Nanobody mutations against a Vividuovirus DUF7352 protein

The target is a DUF7352 domain-containing protein from Vividuovirus: MHRTARMNEPTLTIHRRTVGVTDWQSFTVPGYVKRLLSVALSRDPLLAEIGIDMWYEVYPEHEGASEVAVQVIGTGGRFPTARLGDPIGTVVTPAGMVWHVYAYSKFEAPQ

The starting nanobody, numbered sequentially along its chain, is: QVQLQESGGGLVQAGGSLRLSCAASGNTSDTYLVGWYRQAPGKEREFVAAITRDGRTAYADSVKGRFTISRDNAKNTVYLQMNSLKPEDTAVYYCASSIEPYWGQGTQVTVSS

The two are predicted to dock like this:
């Protein structure tokens, strides 16, 4: 039987962040990032060569914050495996560049 | 959180040049993608140029060949060199980190005929 959410029950939502085409980067998300979902080129065609949208599931009102670490790797490129996350997706830019996105998240509880 | 401060705006004659700066402080980890946007009175904010931390760039068609975006990572600063300025470049110029969530206060650029 399906149960409707109560006022104090945590709810899951999907947020988006635009990241750059660069070999390593990170950003902070308020709340608990549950799962990294997918990537796509920025919907703005002027940014599609250097910007990648990333979607993730989050409990935004969960106390604490999550750090999301992202590596963007070209086909045939060498890259370190330390702090490498899971493969999230591959995008192909209008100019034909192929980028593979690896990422992971780490939650940091408040003190 | 990152704090962004634009500078270098001013009044310039058509055909002239200006260099804008976007200095980042605080949590500079959010400067992996930095963009310049502009807004003229009565118009929507529009994209001008963007740069990644490792130097990849993108430009709006209206500024290609005239504007150059660059960065100095040691100084946590992104620059917009604006050459061959036209009256239609008149706007408040904003820098933004990660395109959407973090904006500076803006710097006015006025190009007289």
């Amino acid at each position: 039987m399906h149960r409707t959410a109560r006022m104090n029950e945590p709810t899951l939502t999907i947020h988006r962040r635009t990241v750059g085409v660069t070999d390593w980067q990170s950003f902070t998300v308020p709340g608990y990032v549950k799962r990294l979902l997918s990537v796509a080129l920025s919907r703005d065609p002027l940014l599609a060569e250097i910007g990648i949208d990333m979607w993730y599931e989050v409990y935004p009102e969960h106390e604490g914050a999550s750090e999301v670490a992202v590596q963007v790797i070209g086909t045939g490129g060498r890259f370190p495996t330390a702090r490498l996350g899971d493969p999230i997706g591959t995008v192909v830019t209008p100019a034909g560049m192929v980028w593979h996105v690896y990422a992971y998240s780490k939650f940091e509880a408040p003190q | 959180q990152v704090q962004l401060q634009e500078s270098g705006g001013g009044l310039v004659q058509a055909g002239g040049s200006l260099r804008l700066s976007c200095a980042a402080s605080g949590n500079t980890s959010d400067t992996y993608l930095v963009g310049w946007y502009r807004q003229a009175p009565g118009k929507e904010r529009e994209f001008v140029a963007a740069i990644t931390r490792d130097g990849r760039t993108a430009y709006a068609d209206s500024v290609k060949g005239r504007f150059t975006i660059s960065r100095d990572n040691a100084k946590n600063t992104v620059y917009l060199q604006m050459n061959s300025l036209k009256p239609e470049d008149t706007a408040v110029y904003y820098c933004a980190s990660s395109i959407e969530p973090y904006w500076g206060q803006g710097t006015q650029v006025t190009v007289s005929s």

Every structure and binding outcome here is a computational prediction, and none comes from an assay.

Carrying A58N in CDR2, the binder is predicted to attach far less firmly, so the starting design remains the template. Its small A58 rests against target I50, whereas the mutant cannot be placed reliably. A larger, polar amide probably fits poorly beside that hydrophobic loop residue.

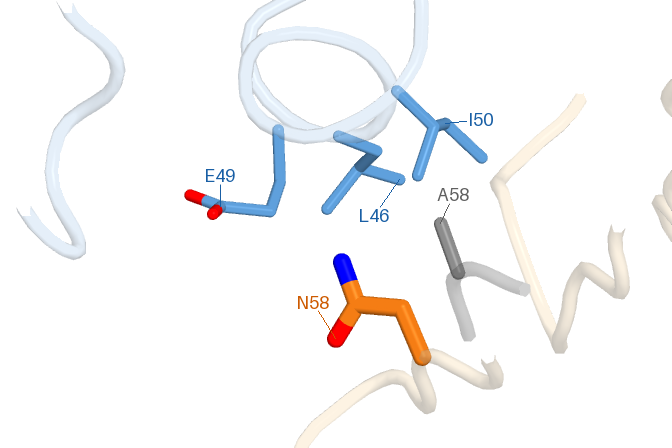
A58N with target L46, E49 and I50, showing the old side chain in gray, the new in orange and target residues in blue. Dashes in these pictures mark polar contacts in a single prediction; only those that persist from model to model count as bonds in the text.

Relative to the template, L33F in CDR1 seems to strongly disfavor complex formation in the model and is dropped. Binder L33 lies against target G20 and I50, but phenylalanine yields no dependable complex. Its rigid ring may be too bulky for this space.

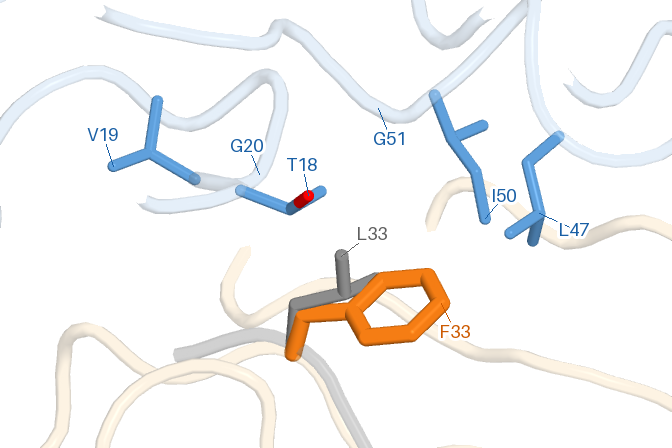
L33F laid onto the template's pose, with target residues including V19, G20 and I50.

Carrying D54N in CDR2, the binder is improved in predicted binding and becomes the new template. Aspartate already touches target T22, and asparagine keeps that contact while adding a hydrogen bond to it. The amide is similar in size but neutral and able to donate hydrogen bonds, which may suit a loop that also holds the target's acidic D23.

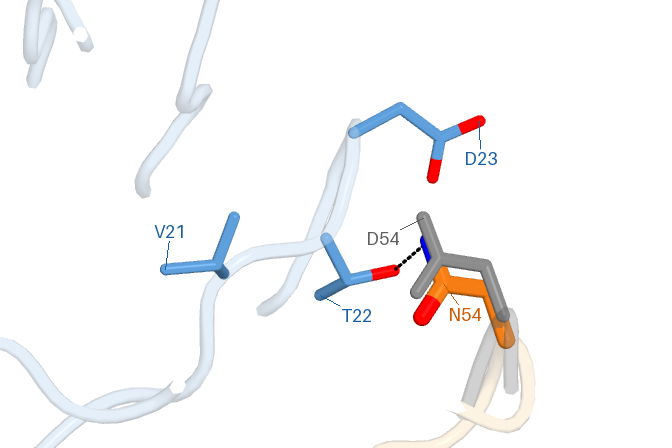
D54N with target V21, T22 and D23.

With N54R in place, computed binding falls sharply, and the template keeps N54. The asparagine hydrogen-bonds to target T22, while the arginine mutant has no trustworthy placement. A long, charged side chain seems a poor substitute for the compact amide.

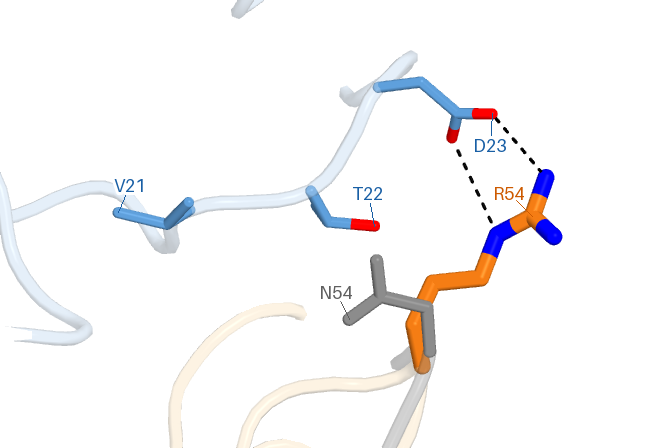
N54R with target V21, T22 and D23.

Carrying P101E in CDR3, the binder is expected to attach more firmly, and the mutation joins the template. Proline merely leans against R17, on a target strand. Glutamate preserves that contact and adds a salt bridge to the positively charged arginine, a likely source of the gain.

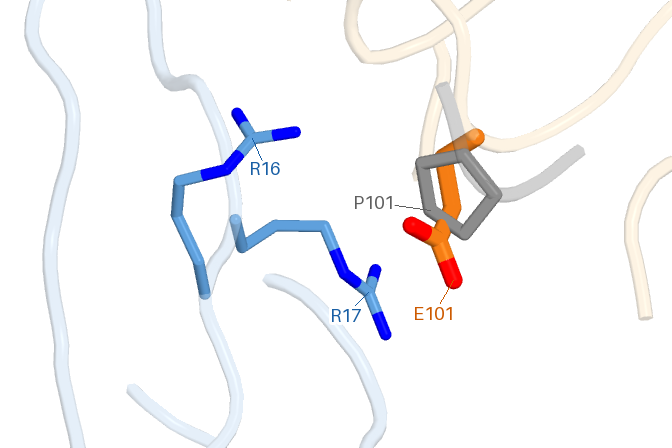
P101E with target R16 and R17.

Relative to the template, Y59N in CDR2 seems to leave modelled complex formation about the same and is not kept. Tyrosine and asparagine both only graze target L46, so the aromatic ring probably contributes little to the interface.

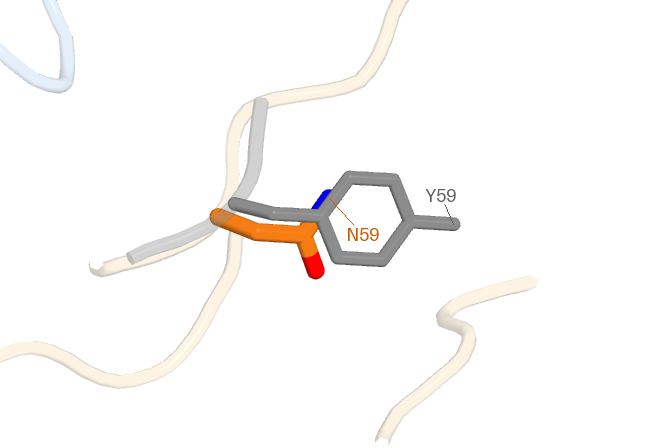
Y59N, with no target residue close enough to draw.

Carrying R56V in CDR2, the binder is severely impaired in predicted binding, so R56 stays. Arginine lies against target V21, I50 and W99 and hydrogen-bonds to the V21 backbone, while the short valine reaches only I50. Elsewhere, binder E101 loses its contact and salt bridge with target R17, and binder E100 comes near the like-charged target D44. Arginine's reach and polar tip may therefore help seat the whole binder.

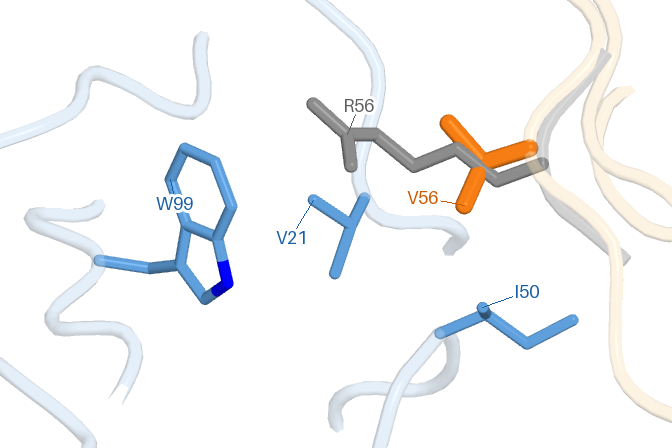
R56V with target V21, I50 and W99.

With S29H in CDR1, computed binding stays about level, and the template is unchanged. Serine brushes target S26 and T28, and histidine brushes target S26 and E67. Neither engages closely, which suggests a peripheral position.

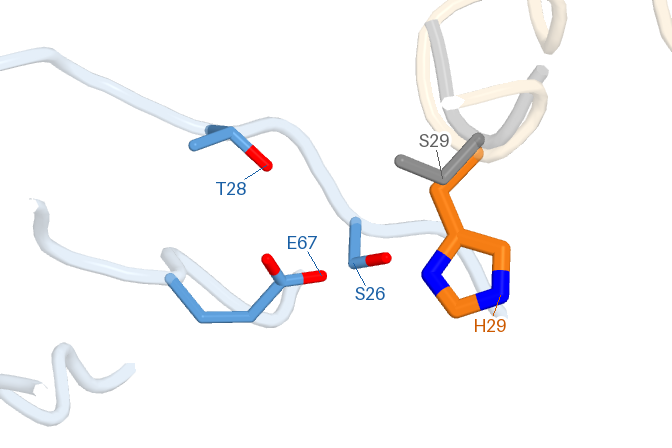
S29H with target S26, T28 and E67.

Carrying N54R, now alongside E101, the binder is predicted to attach far less firmly, and N54 again stays. This time arginine is modelled touching target T22 and forming a salt bridge with target D23, but the hydrogen bond to T22 is gone. A new charge pair apparently need not make up for losing a short, well-placed polar group.

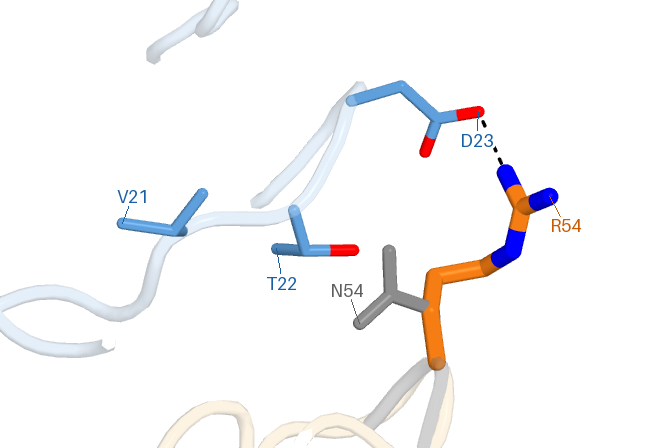
N54R in the E101 template, with target V21, T22 and D23.

Relative to the template, L33V is predicted to strongly disfavor complex formation and is discarded. Leucine here meets target V19, G20 and I50, whereas the mutant's placement is uncertain. Valine is hydrophobic but shorter. Since the larger phenylalanine also fares badly, the site appears to select for shape as well as hydrophobicity.

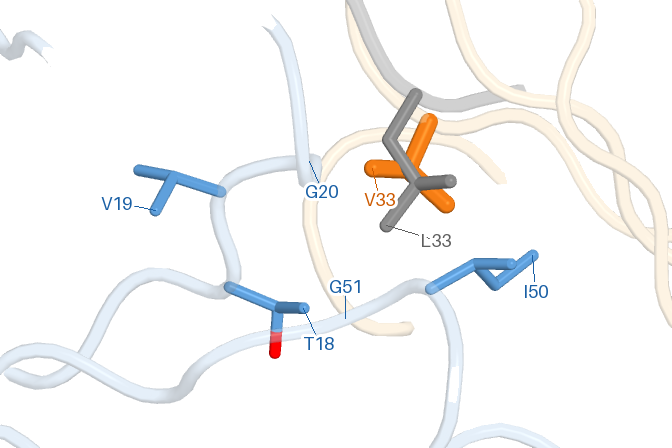
L33V with target residues including V19, G20 and I50.

Carrying A58M, the binder is greatly impaired in modelled binding, so alanine remains. Methionine extends the contact from target I50 to L46 and E49 as well, yet binder D30 loses its hydrogen bond to the backbone of target T28. Together with A58N, this suggests that extra bulk here disturbs the wider fit, even when it touches more of the target.

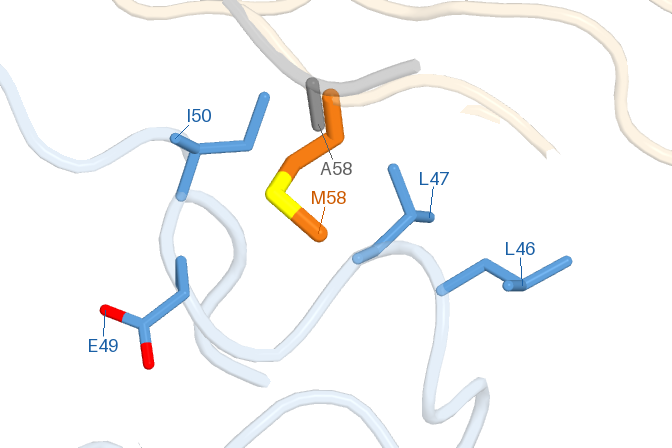
A58M with target L46, L47, E49 and I50.

With I51V in CDR2, predicted binding holds roughly steady, and the mutation is not adopted. Either side chain makes only glancing contact with target I50, so trimming one carbon probably changes little that the target meets.

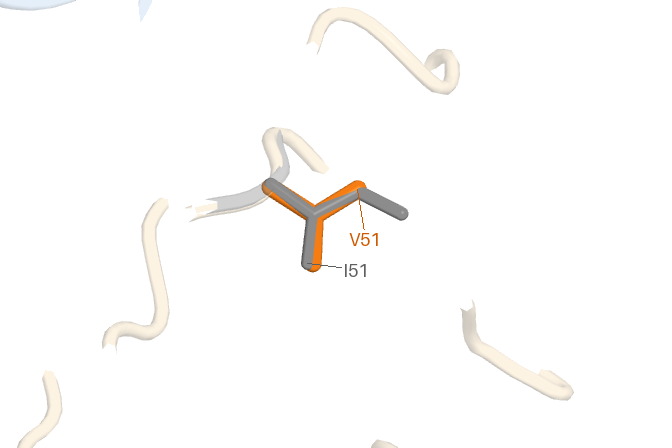
I51V, with no target residue near enough to show.

Carrying S98L in CDR3, the binder is expected to attach more firmly, making this mutant the template. Serine sits against target R17, while leucine only skims target T18 and L47. The neighboring binder I99, however, gains a backbone hydrogen bond to target R17 and contacts with target V19 and F27. In exchange, binder N27 and D30 lose their hydrogen bonds to target T28, and D30 loses a salt bridge with target R17. The benefit may come from CDR3 settling against the target's strands more than from leucine's own contacts.

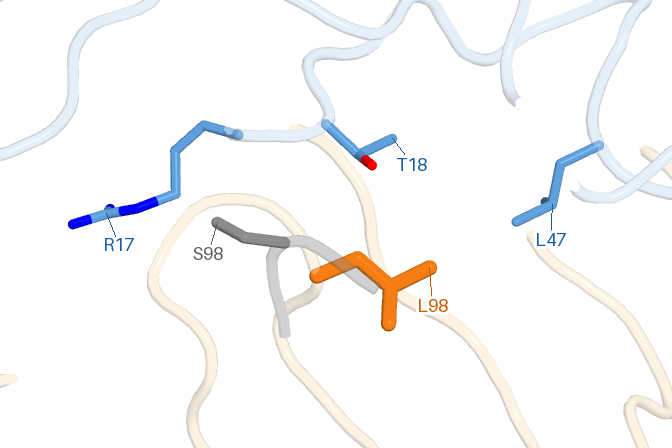
S98L with target R17, T18 and L47.

Relative to the template that now holds L98, Y59N seems to leave predicted complex formation essentially unaffected and is set aside. Tyrosine's faint touch on target L46 gives way to no lasting contact, apparently at little cost.

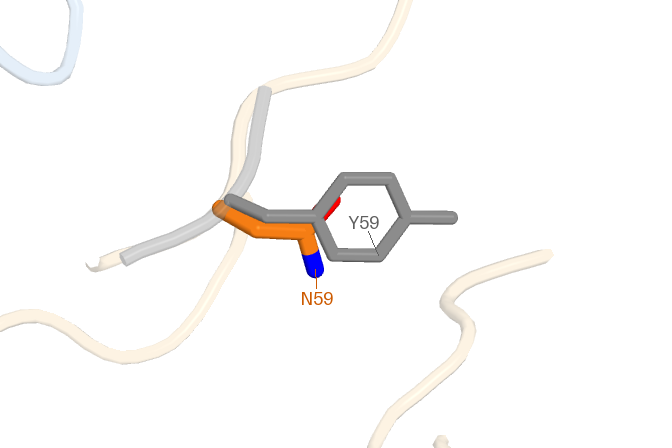
Y59N in the L98 template, with no target residue close enough to draw.

Carrying L98I, the binder is improved in computed binding, and the template takes up isoleucine. Leucine's marginal approach to target T18 and L47 becomes close packing. The two side chains are equal in size, so branching nearer the backbone probably puts the hydrophobic surface where the target can use it.

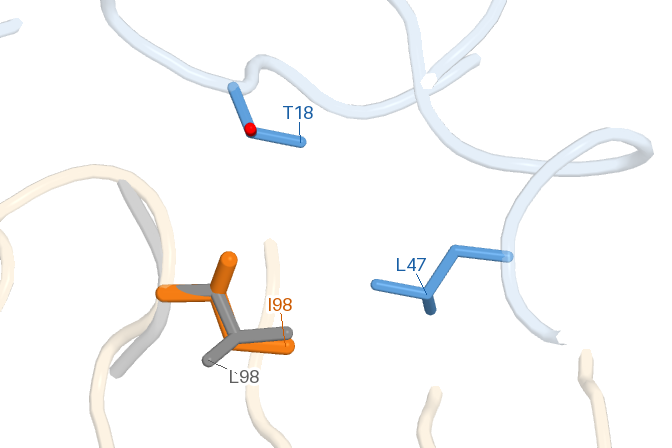
L98I with target T18 and L47.

With Y59N placed in the I98 template, predicted binding again stays about level, and tyrosine is retained. Both residues just brush target L46. The same result in different backgrounds supports a minor role for this side chain.

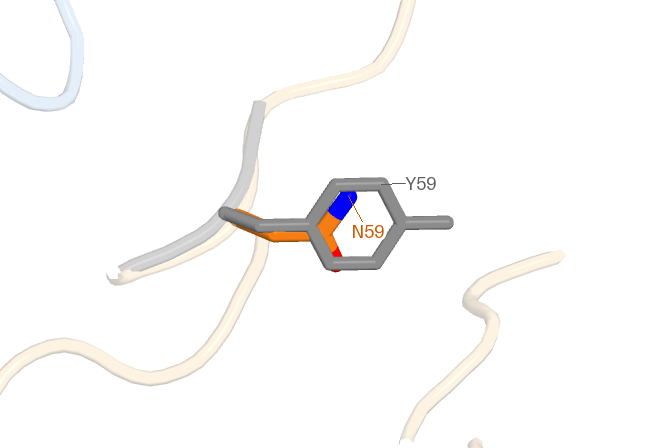
Y59N in the I98 template, with no target residue near enough to show.

Carrying Y32P in CDR1, the binder is predicted to attach with about equal firmness, and the template stands. Tyrosine spans target W24, Q25 and S26, while proline meets only Q25. Binder R53 gains a salt bridge with target D23 and a hydrogen bond to the target's W24 backbone, and binder L33 gains contact with target I50. Meanwhile, binder T52 and I98 lose touch with target G20 and L47 respectively, and binder E100 loses its salt bridge with target R17. These gains and losses may roughly cancel.

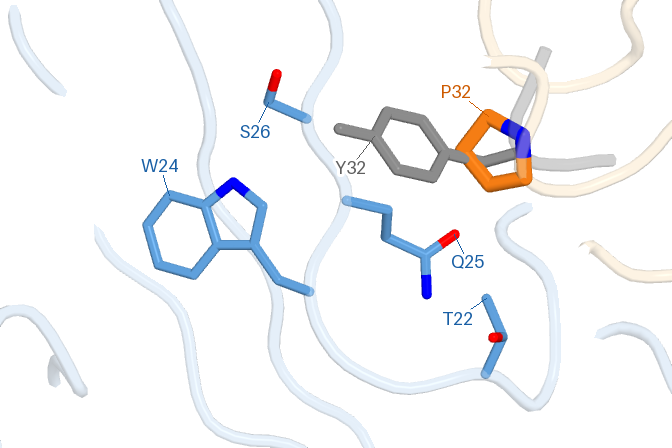
Y32P with target T22, W24, Q25 and S26.

Relative to the template, L33N seems to heavily disfavor modelled complex formation, so leucine stays. It rests on target G20, while the asparagine mutant finds no convincing arrangement. Asparagine resembles leucine in outline, but its polar amide is probably costly to bury here.

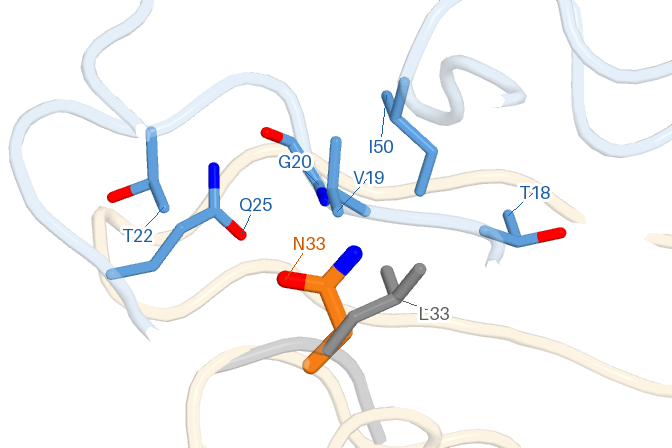
L33N laid onto the template's pose, with target residues including V19, G20 and I50.

Carrying A50F in CDR2, the binder is greatly impaired in predicted binding, and the mutation is dropped. Alanine scarcely reaches target L47 and I50, while phenylalanine presses against target V21, E49 and I50, and the binder shifts. Binder L33 gains contact with target I50, and binder Y37 touches target L46 and hydrogen-bonds to its backbone. However, the binder's framework F47 leaves target L46 and L47, and binder T52 leaves target G20. The ring seems to push the binder out of a better seating.

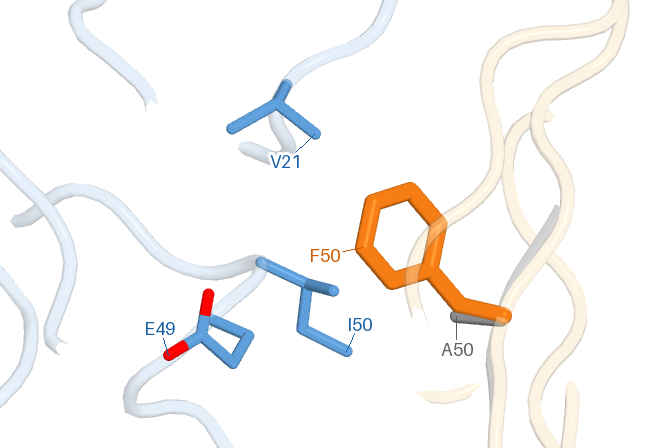
A50F with target V21, E49 and I50, the old binder laid onto the new pose.

The best design is the last template, carrying D54N, P101E and S98I (by way of leucine): QVQLQESGGGLVQAGGSLRLSCAASGNTSDTYLVGWYRQAPGKEREFVAAITRNGRTAYADSVKGRFTISRDNAKNTVYLQMNSLKPEDTAVYYCASIIEEYWGQGTQVTVSS

Its predicted binding is far better than that of the starting nanobody, and its interface is modelled with confidence.

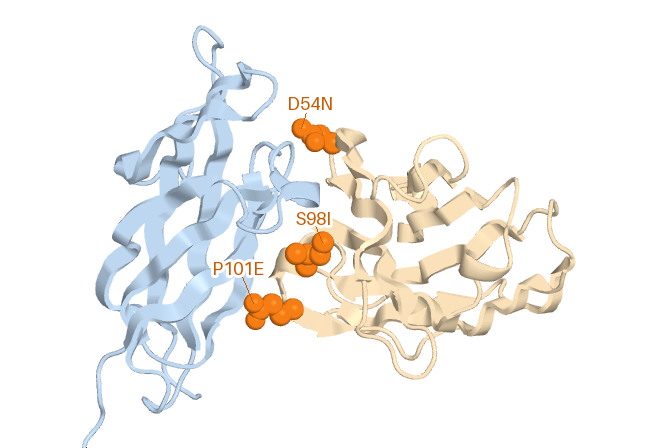
The final complex, with the target pale blue, the binder pale orange and the side chains from D54N, S98I and P101E as orange spheres.

Against this target, the predictions favor a CDR3 that combines hydrophobic fit with negative charge. Binder position 98 does best as isoleucine, against target T18 and L47. Beside it, I99 contacts target V19, Q25 and F27 and makes a backbone hydrogen bond to target R17, whose charge pairs with binder E100 and E101. In CDR2, they favor a compact, neutral amide at 54 beside target T22, and a long arginine at 56 reaching target V21, I50 and W99. Binder L33 covers target G20, while binder F47 and T52, neither varied here, meet the target's L46–L47 helix and its G20 and I50 respectively.

The predictions argue against enlarging the binder's alanines at 50 and 58, both near target I50. They also disfavor valine at 56, arginine at 54, and a larger, shorter or polar replacement for L33. Binder positions 29, 32, 51 and 59 tolerate the mutations tried without a clear gain. Added contacts seem to help when they fit the existing seating, so each is best weighed against what the rest of the interface loses.